The binder covered a patch of a YCII-related domain-containing protein where helices lay beside strands and a loop. This surface offered nonpolar side chains, exposed backbone, and several polar and charged groups. All structures and outcomes here were computed by a prediction model, not measured, and real binding may differ.

Target sequence: MFVITLRFADKTKAPQFMDGHNAWIKRGFDDGVFLLVGSLQPNAGGAILAHNASPEEIEVRVQEDPFVAEGVVDAEILVSSPGRTDERFDFLKA

Starting sequence of the 93-residue minibinder: GPLTLDVNAPVDGKSTHANASGEYDERSRRYIFSLFMIDEDGDVFFLFIDAPTPEALIALVRARVEAELSPEEQELVMEMLRELLARIEALNS

This is the structural model for those sequences.
Amino acid sequence: MFVITLRFADKTKAPQFMDGHNAWIKRGFDDGVFLLVGSLQPNAGGAILAHNASPEEIEVRVQEDPFVAEGVVDAEILVSSPGRTDERFDFLKA
Amino acid sequence: GPLTLDVNAPVDGKSTHANASGEYDERSRRYIFSLFMIDEDGDVFFLFIDAPTPEALIALVRARVEAELSPEEQELVMEMLRELLARIEALNS
């Protein structure tokens, strides 16, 4: 499992790359990799929970985000091995 | 594909640019709304939310904007959401 943060670095570039960023988010869900996408409070960027990929695959995927590639955000990837989960998330331990 | 709105208007006395998109995704069976808003001071708001029905989406977006935005900013976002949902429904008629 991965915890990914996308912290704003150059917010002024965001409108130019917004469509590509949204398409990238959709591909993450369509591919079965993204579990959750949300906002970092207060208005500091985005957060993603991801699975079903290797660390190398996640690194490659994150670099494909136009927001990352064009410096709109700075990305950090934390690798987490699930230990205990709510029953709704048992699939993460497989 | 997604329907989009692009609005440039004064909000709270500041020039504000908002871009929003909306769609009903057949694969997931969910309504998807995203919005980016930036004012002349460089203050940014970004939102990405989905829900199974238009009513659920409206409720989730309203809760988020009430927690984070001014009344004028809330009104702009909710109007853009309602317009996108109306266009999505028109396509499905």

Each mutant was made from, and compared with, the best design up to that point, called the parent sequence. All mutations were in the binder.

In this binder, glutamine in place of Val44 with glutamate in place of Phe45 was predicted to reduce binding sharply. On the fourth strand, Val44 had rested against the target's Phe8 and Lys11 and made a backbone hydrogen bond to its Asn43, which Phe45 only grazed. The mutant had no reliable modelled placement. Two adjacent polar replacements may have unsettled the strand, but their effects could not be separated.

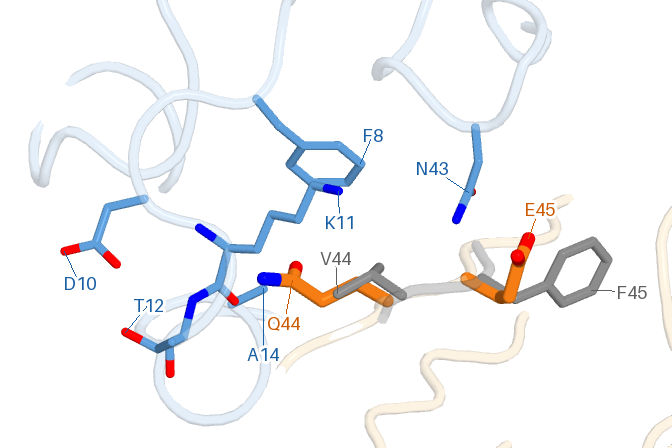
Gln44 and Glu45 in place of Val44 and Phe45, overlaid on the parent's pose near target Phe8, Lys11 and Asn43, with old side chains gray, new ones orange and target residues blue. In every panel, a dashed line is a polar contact in that particular model; the text counts only contacts that most of the models share.

The short version for lysine in place of Ser34: likely much worse binding. From the third strand, the serine had hydrogen-bonded to the target's Asn22. With lysine, no convincing complex emerged, perhaps because a long, charged side chain could not fit where a small hydroxyl had.

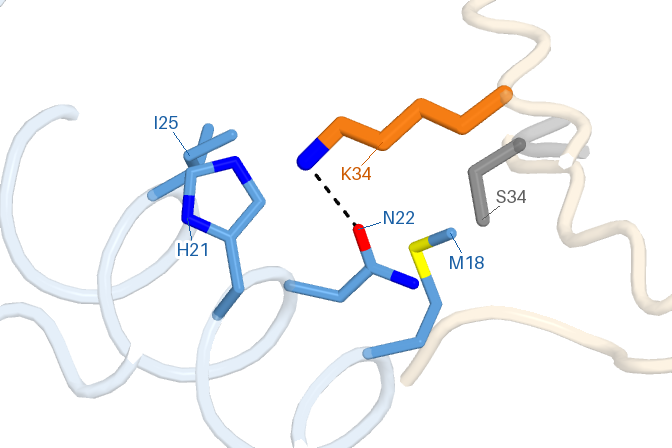
Lysine in place of Ser34, with target Met18, His21, Asn22 and Ile25.

In the presence of histidines in place of both Asn19 and Phe48, predicted binding appeared enhanced. On the second strand, Asn19 had only brushed the target's Met18, whereas His19 lay against it and hydrogen-bonded to the target's Asp19. On the fourth strand, His48 kept the phenylalanine's contact with target Ile25 and added packing and a hydrogen bond with target Asn22. A ring that can both pack and hydrogen-bond plausibly suited this mixed helical surface. Both mutations entered the parent sequence.

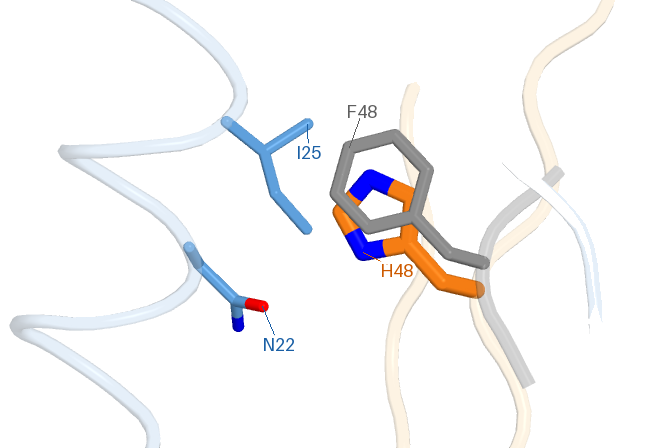
Histidine in place of Phe48, with target Asn22 and Ile25.

Valine in place of Arg27 with leucine in place of Arg64 greatly reduced this binder's predicted binding. Arg27, in a loop, had lain against the target's Asp30, forming a salt bridge and a hydrogen bond to its backbone. Valine made no lasting contact, and the salt bridge from binder Glu23 to target Lys26 also vanished. Position 64, on the first helix, hardly met the target in either form, so the lost charge pairs seemed the likelier cause.

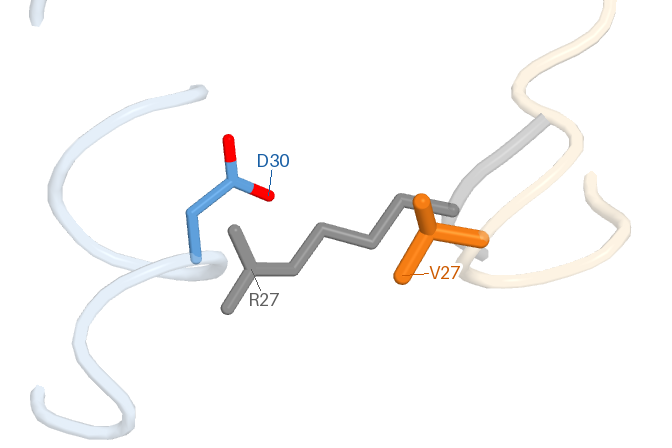
Valine in place of Arg27, with target Asp30.

The short version for serine in place of Arg27 with glutamine in place of Phe46: likely worse binding. Serine hydrogen-bonded to target Asp30, but the salt bridges of binder Arg27 and Glu23 were gone. On the fourth strand, where Phe46 had made only glancing contacts in the parent sequence, glutamine packed against target Phe8 and Gly45 and added hydrogen bonds. Those gains apparently did not offset the losses.

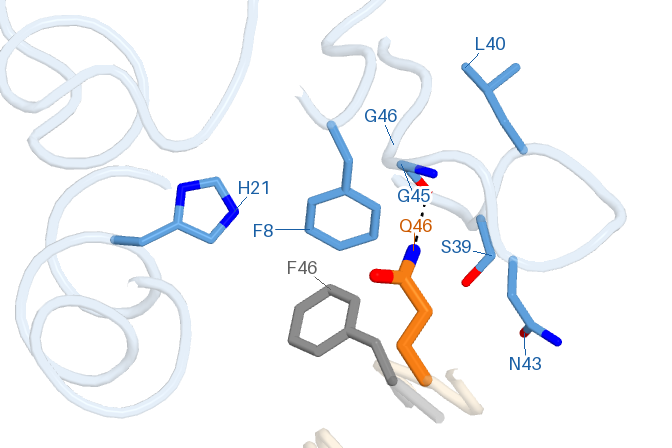
Glutamine in place of Phe46, with target residues including Phe8, Asn43 and Gly45.

With leucine in place of Val44 and aspartate in place of Phe45, modelled binding appeared diminished. Leucine kept the valine's contacts with target Lys11 and Asn43 and also reached its Phe8, while position 45 stayed at the fringe. Binder Phe46 gained contact with target Met18, and binder Phe36 lost contact with target Ala14. These shifts did not explain the result, though aspartate's poor fit to strands may have contributed.

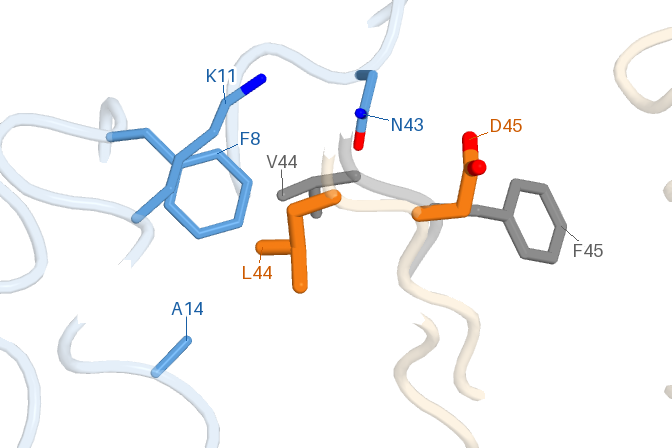
Leu44 and Asp45 in place of Val44 and Phe45, with target Phe8, Lys11, Ala14 and Asn43.

In this binder, asparagine in place of Arg27 with glutamine in place of Phe45 was expected to reduce binding. Asparagine hydrogen-bonded to target Asp30 but, being neutral, could not replace the salt bridge. Gln45 only skimmed target Asn43, as the phenylalanine had, and binder Phe36 again lost target Ala14. The missing charge was a plausible cause, although Gln45 could have shared the blame.

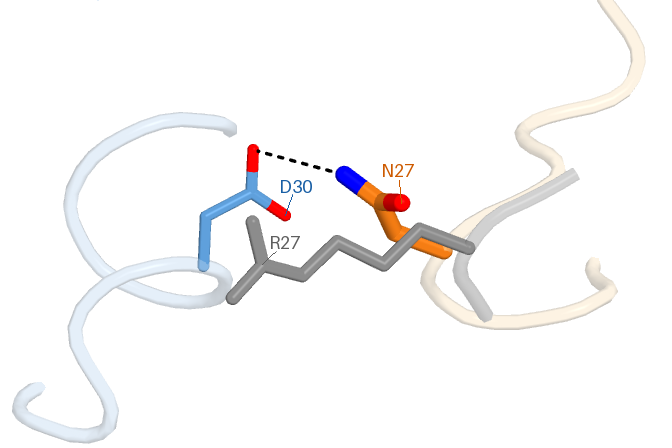
Asparagine in place of Arg27, with target Asp30.

The short version for histidine in place of Phe36: likely far worse binding. This third-strand phenylalanine had covered the target's Ala14, Pro15 and Met18, and without it the binder could not be placed with confidence. That nonpolar patch probably made a poor home for a smaller, more polar ring.

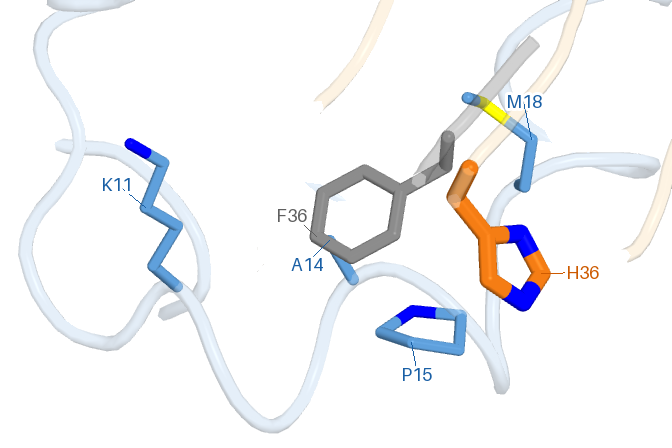
Histidine in place of Phe36, with target Lys11, Ala14, Pro15 and Met18.

In the presence of glutamine in place of Ser34, computed binding appeared greatly diminished. Glutamine could in principle have hydrogen-bonded to target Asn22 as serine did, yet the mutant found no dependable position. Since it was uncharged, this pointed to size as the problem it shared with lysine.

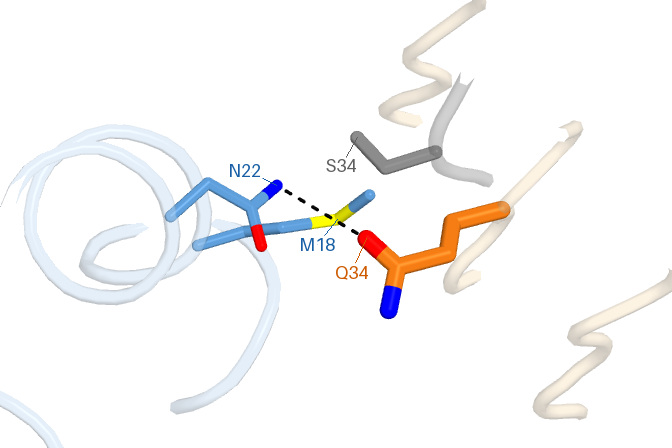
Glutamine in place of Ser34, with target Met18 and Asn22.

Lysine in place of Glu23 with tyrosine in place of Phe36 was predicted to reduce binding severely. The arrangement of the complex became uncertain. On the second strand, Glu23 had paired with target Lys26, which a lysine would tend to repel, while tyrosine added a hydroxyl to the ring that had covered the nonpolar patch. Either change, or both, could have been responsible.

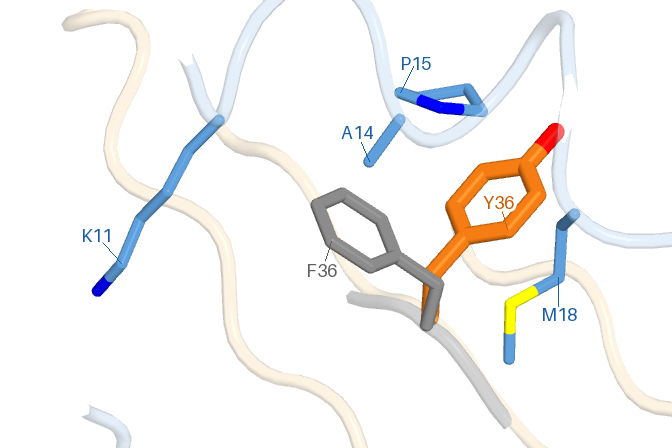
Tyrosine in place of Phe36, with target Lys11, Ala14, Pro15 and Met18.

The short version for glutamate in place of Asp25 with leucine in place of Ser34: likely much worse binding. Asp25, on the second strand, had formed a salt bridge with target Lys26 while lying near the like-charged target Asp30. The mutant gave no trustworthy complex to inspect. Glutamate preserved the charge, so suspicion fell more on leucine, which was bulkier than serine and had no hydroxyl for target Asn22.

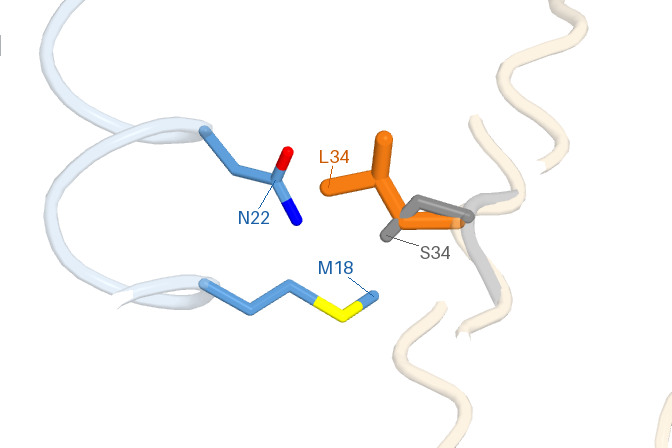
Leucine in place of Ser34, overlaid on the parent's pose near target Met18 and Asn22.

With aspartate in place of Arg27, predicted binding appeared diminished. The attraction to target Asp30 gave way to two negative charges close together. Asp27 did form a salt bridge with target Lys26, but binder Glu23 lost its own to that lysine. As a lone mutation, this gave the most direct sign that the loop benefited from a positive charge.

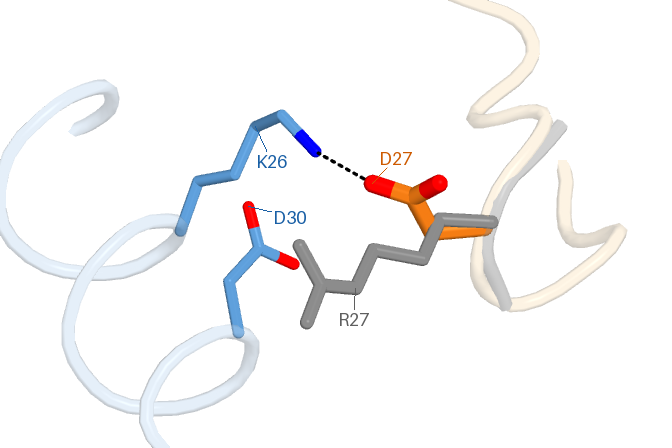
Aspartate in place of Arg27, with target Lys26 and Asp30.

In this binder, glutamine in place of Asp25 with tyrosine in place of Phe36 sharply reduced expected binding. Glutamine removed a charge that had paired with target Lys26, and no well-defined complex was obtained. Both mutants carrying Tyr36 had now fared very poorly, suggesting that the nonpolar patch disfavored its hydroxyl, though neither tested tyrosine alone.

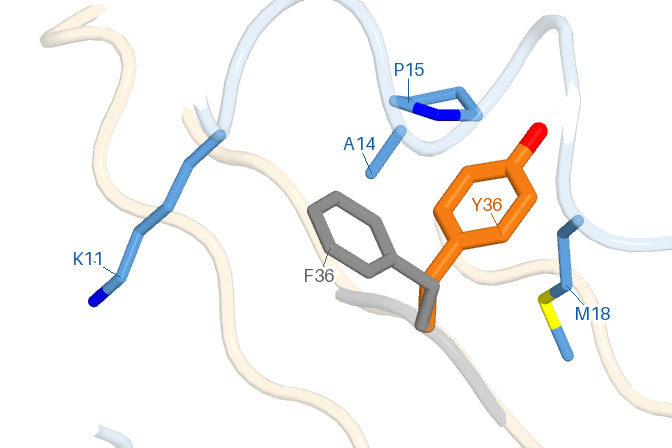
Tyrosine in place of Phe36, beside target Lys11, Ala14, Pro15 and Met18.

The short version for leucine in place of Phe46 with glutamine in place of Arg64: likely worse binding. Both old side chains had touched the target only lightly, whereas leucine packed against target Phe8 and Met18 and glutamine hydrogen-bonded to target Ser39. However, binder His19 lost its packing with target Met18, and binder Phe36 with target Ala14. The local gains may have come at the expense of the fit along the target's helix.

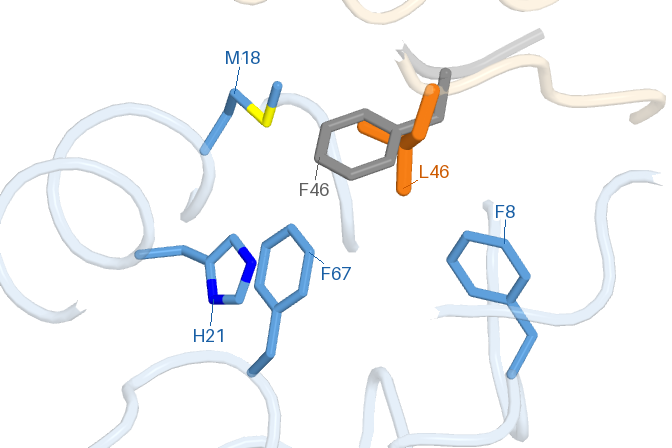
Leucine in place of Phe46, with target Phe8, Met18, His21 and Phe67.

In the presence of alanine in place of Leu47, modelled binding appeared enhanced. This fourth-strand leucine had made no consistent contact with the target, and alanine only just reached its Ser39. Elsewhere, binder Gly42 gained a backbone hydrogen bond to target Lys11. The benefit was probably indirect, with the smaller side chain perhaps letting the strand settle differently. Ala47 joined the parent sequence.

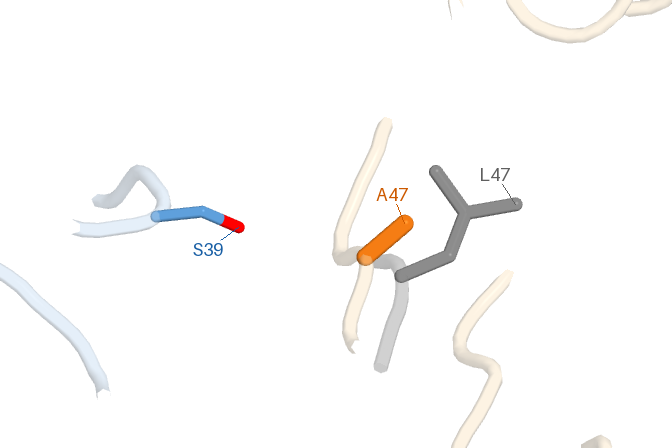
Alanine in place of Leu47, with target Ser39.

Glutamate in place of Gly42 with asparagine in place of Val44 was predicted to boost binding. Both fourth-strand positions kept their backbone hydrogen bonds. Glu42 added packing against target Thr12, and Asn44 hydrogen-bonded to target Lys11 while still lying against it. Binder Ile38 also gained contact with target Thr12, and binder Phe46 with target Met18 and Phe67. Polar side chains seemed to suit this lysine and threonine edge, although neither mutation could be credited alone. Both were carried forward.

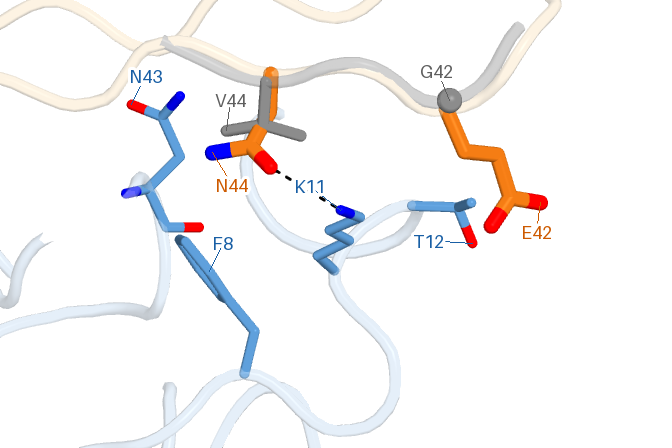
Glu42 and Asn44 in place of Gly42 and Val44, with target Phe8, Lys11, Thr12 and Asn43.

The short version for tyrosine in place of Asn44 with histidine in place of Phe46: likely far worse binding. Tyrosine spread over target Phe8, Lys11 and Asn43 but gave up the hydrogen bond to that lysine. Histidine bonded to the backbone of target Gly45 but lost the phenylalanine's contacts with target Met18 and Phe67. Binder Phe36 also lost target Met18, and binder Glu42 traded its backbone bond to target Lys11 for a salt bridge. Poorer nonpolar packing may have outweighed the new contacts.

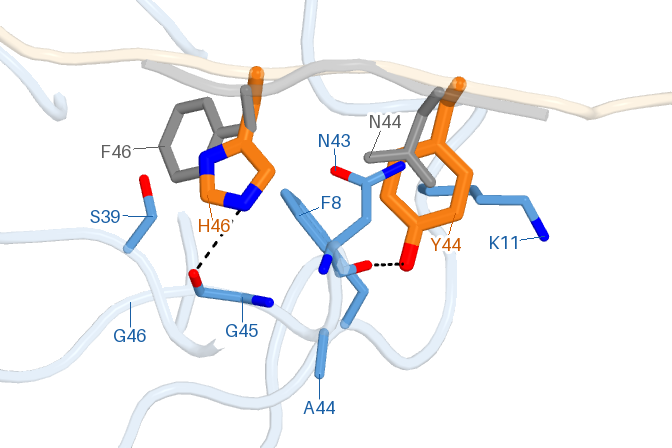
Tyr44 and His46 in place of Asn44 and Phe46, with target residues including Phe8, Lys11, Ser39, Asn43 and Gly45.

The best design overall carried His19, Glu42, Asn44, Ala47 and His48. It was predicted to bind far better than the starting sequence, and its interface was modelled with confidence.

Final sequence: GPLTLDVNAPVDGKSTHAHASGEYDERSRRYIFSLFMIDEDEDNFFAHIDAPTPEALIALVRARVEAELSPEEQELVMEMLRELLARIEALNS

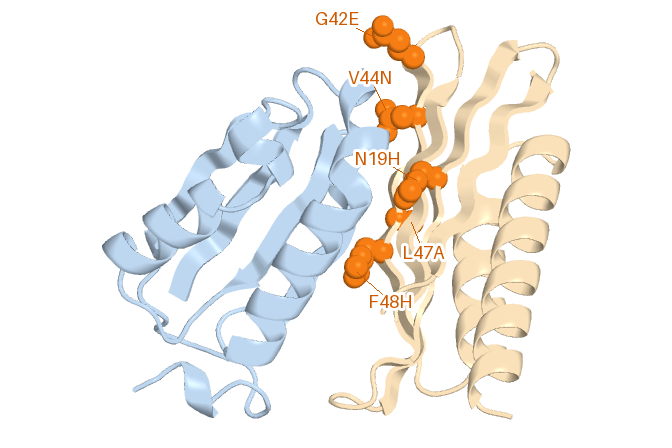
The whole final complex, with the target pale blue, the binder pale orange and the side chains that differ from the start as orange spheres.

Taken together, the predictions favored a binder that presented a nonpolar center on its strands, surrounded by well-matched polar groups. At the center they favored phenylalanine at binder position 36, over target Ala14, Pro15 and Met18, and at position 46, against target Phe8, Met18 and Phe67, though position 46 was only ever changed alongside another. Nearby they favored a small serine at binder position 34 for target Asn22. At the charged end they favored arginine at binder position 27 for target Asp30 and, less certainly, acidic residues at 23 and 25 for target Lys26. Predicted gains came from the histidine pair at binder positions 19 and 48 along the target's helical surface, the glutamate and asparagine pair at 42 and 44 beside target Lys11 and Thr12, and a small alanine at binder position 47.

The predictions argued against larger side chains at binder position 34, more polar rings at 36, and neutral or acidic replacements at 27. Polar residues at 45 also warranted caution, since every mutant carrying one fared worse, although always with a second mutation. Extra contacts at one position often failed to pay off when salt bridges or nonpolar packing were lost elsewhere.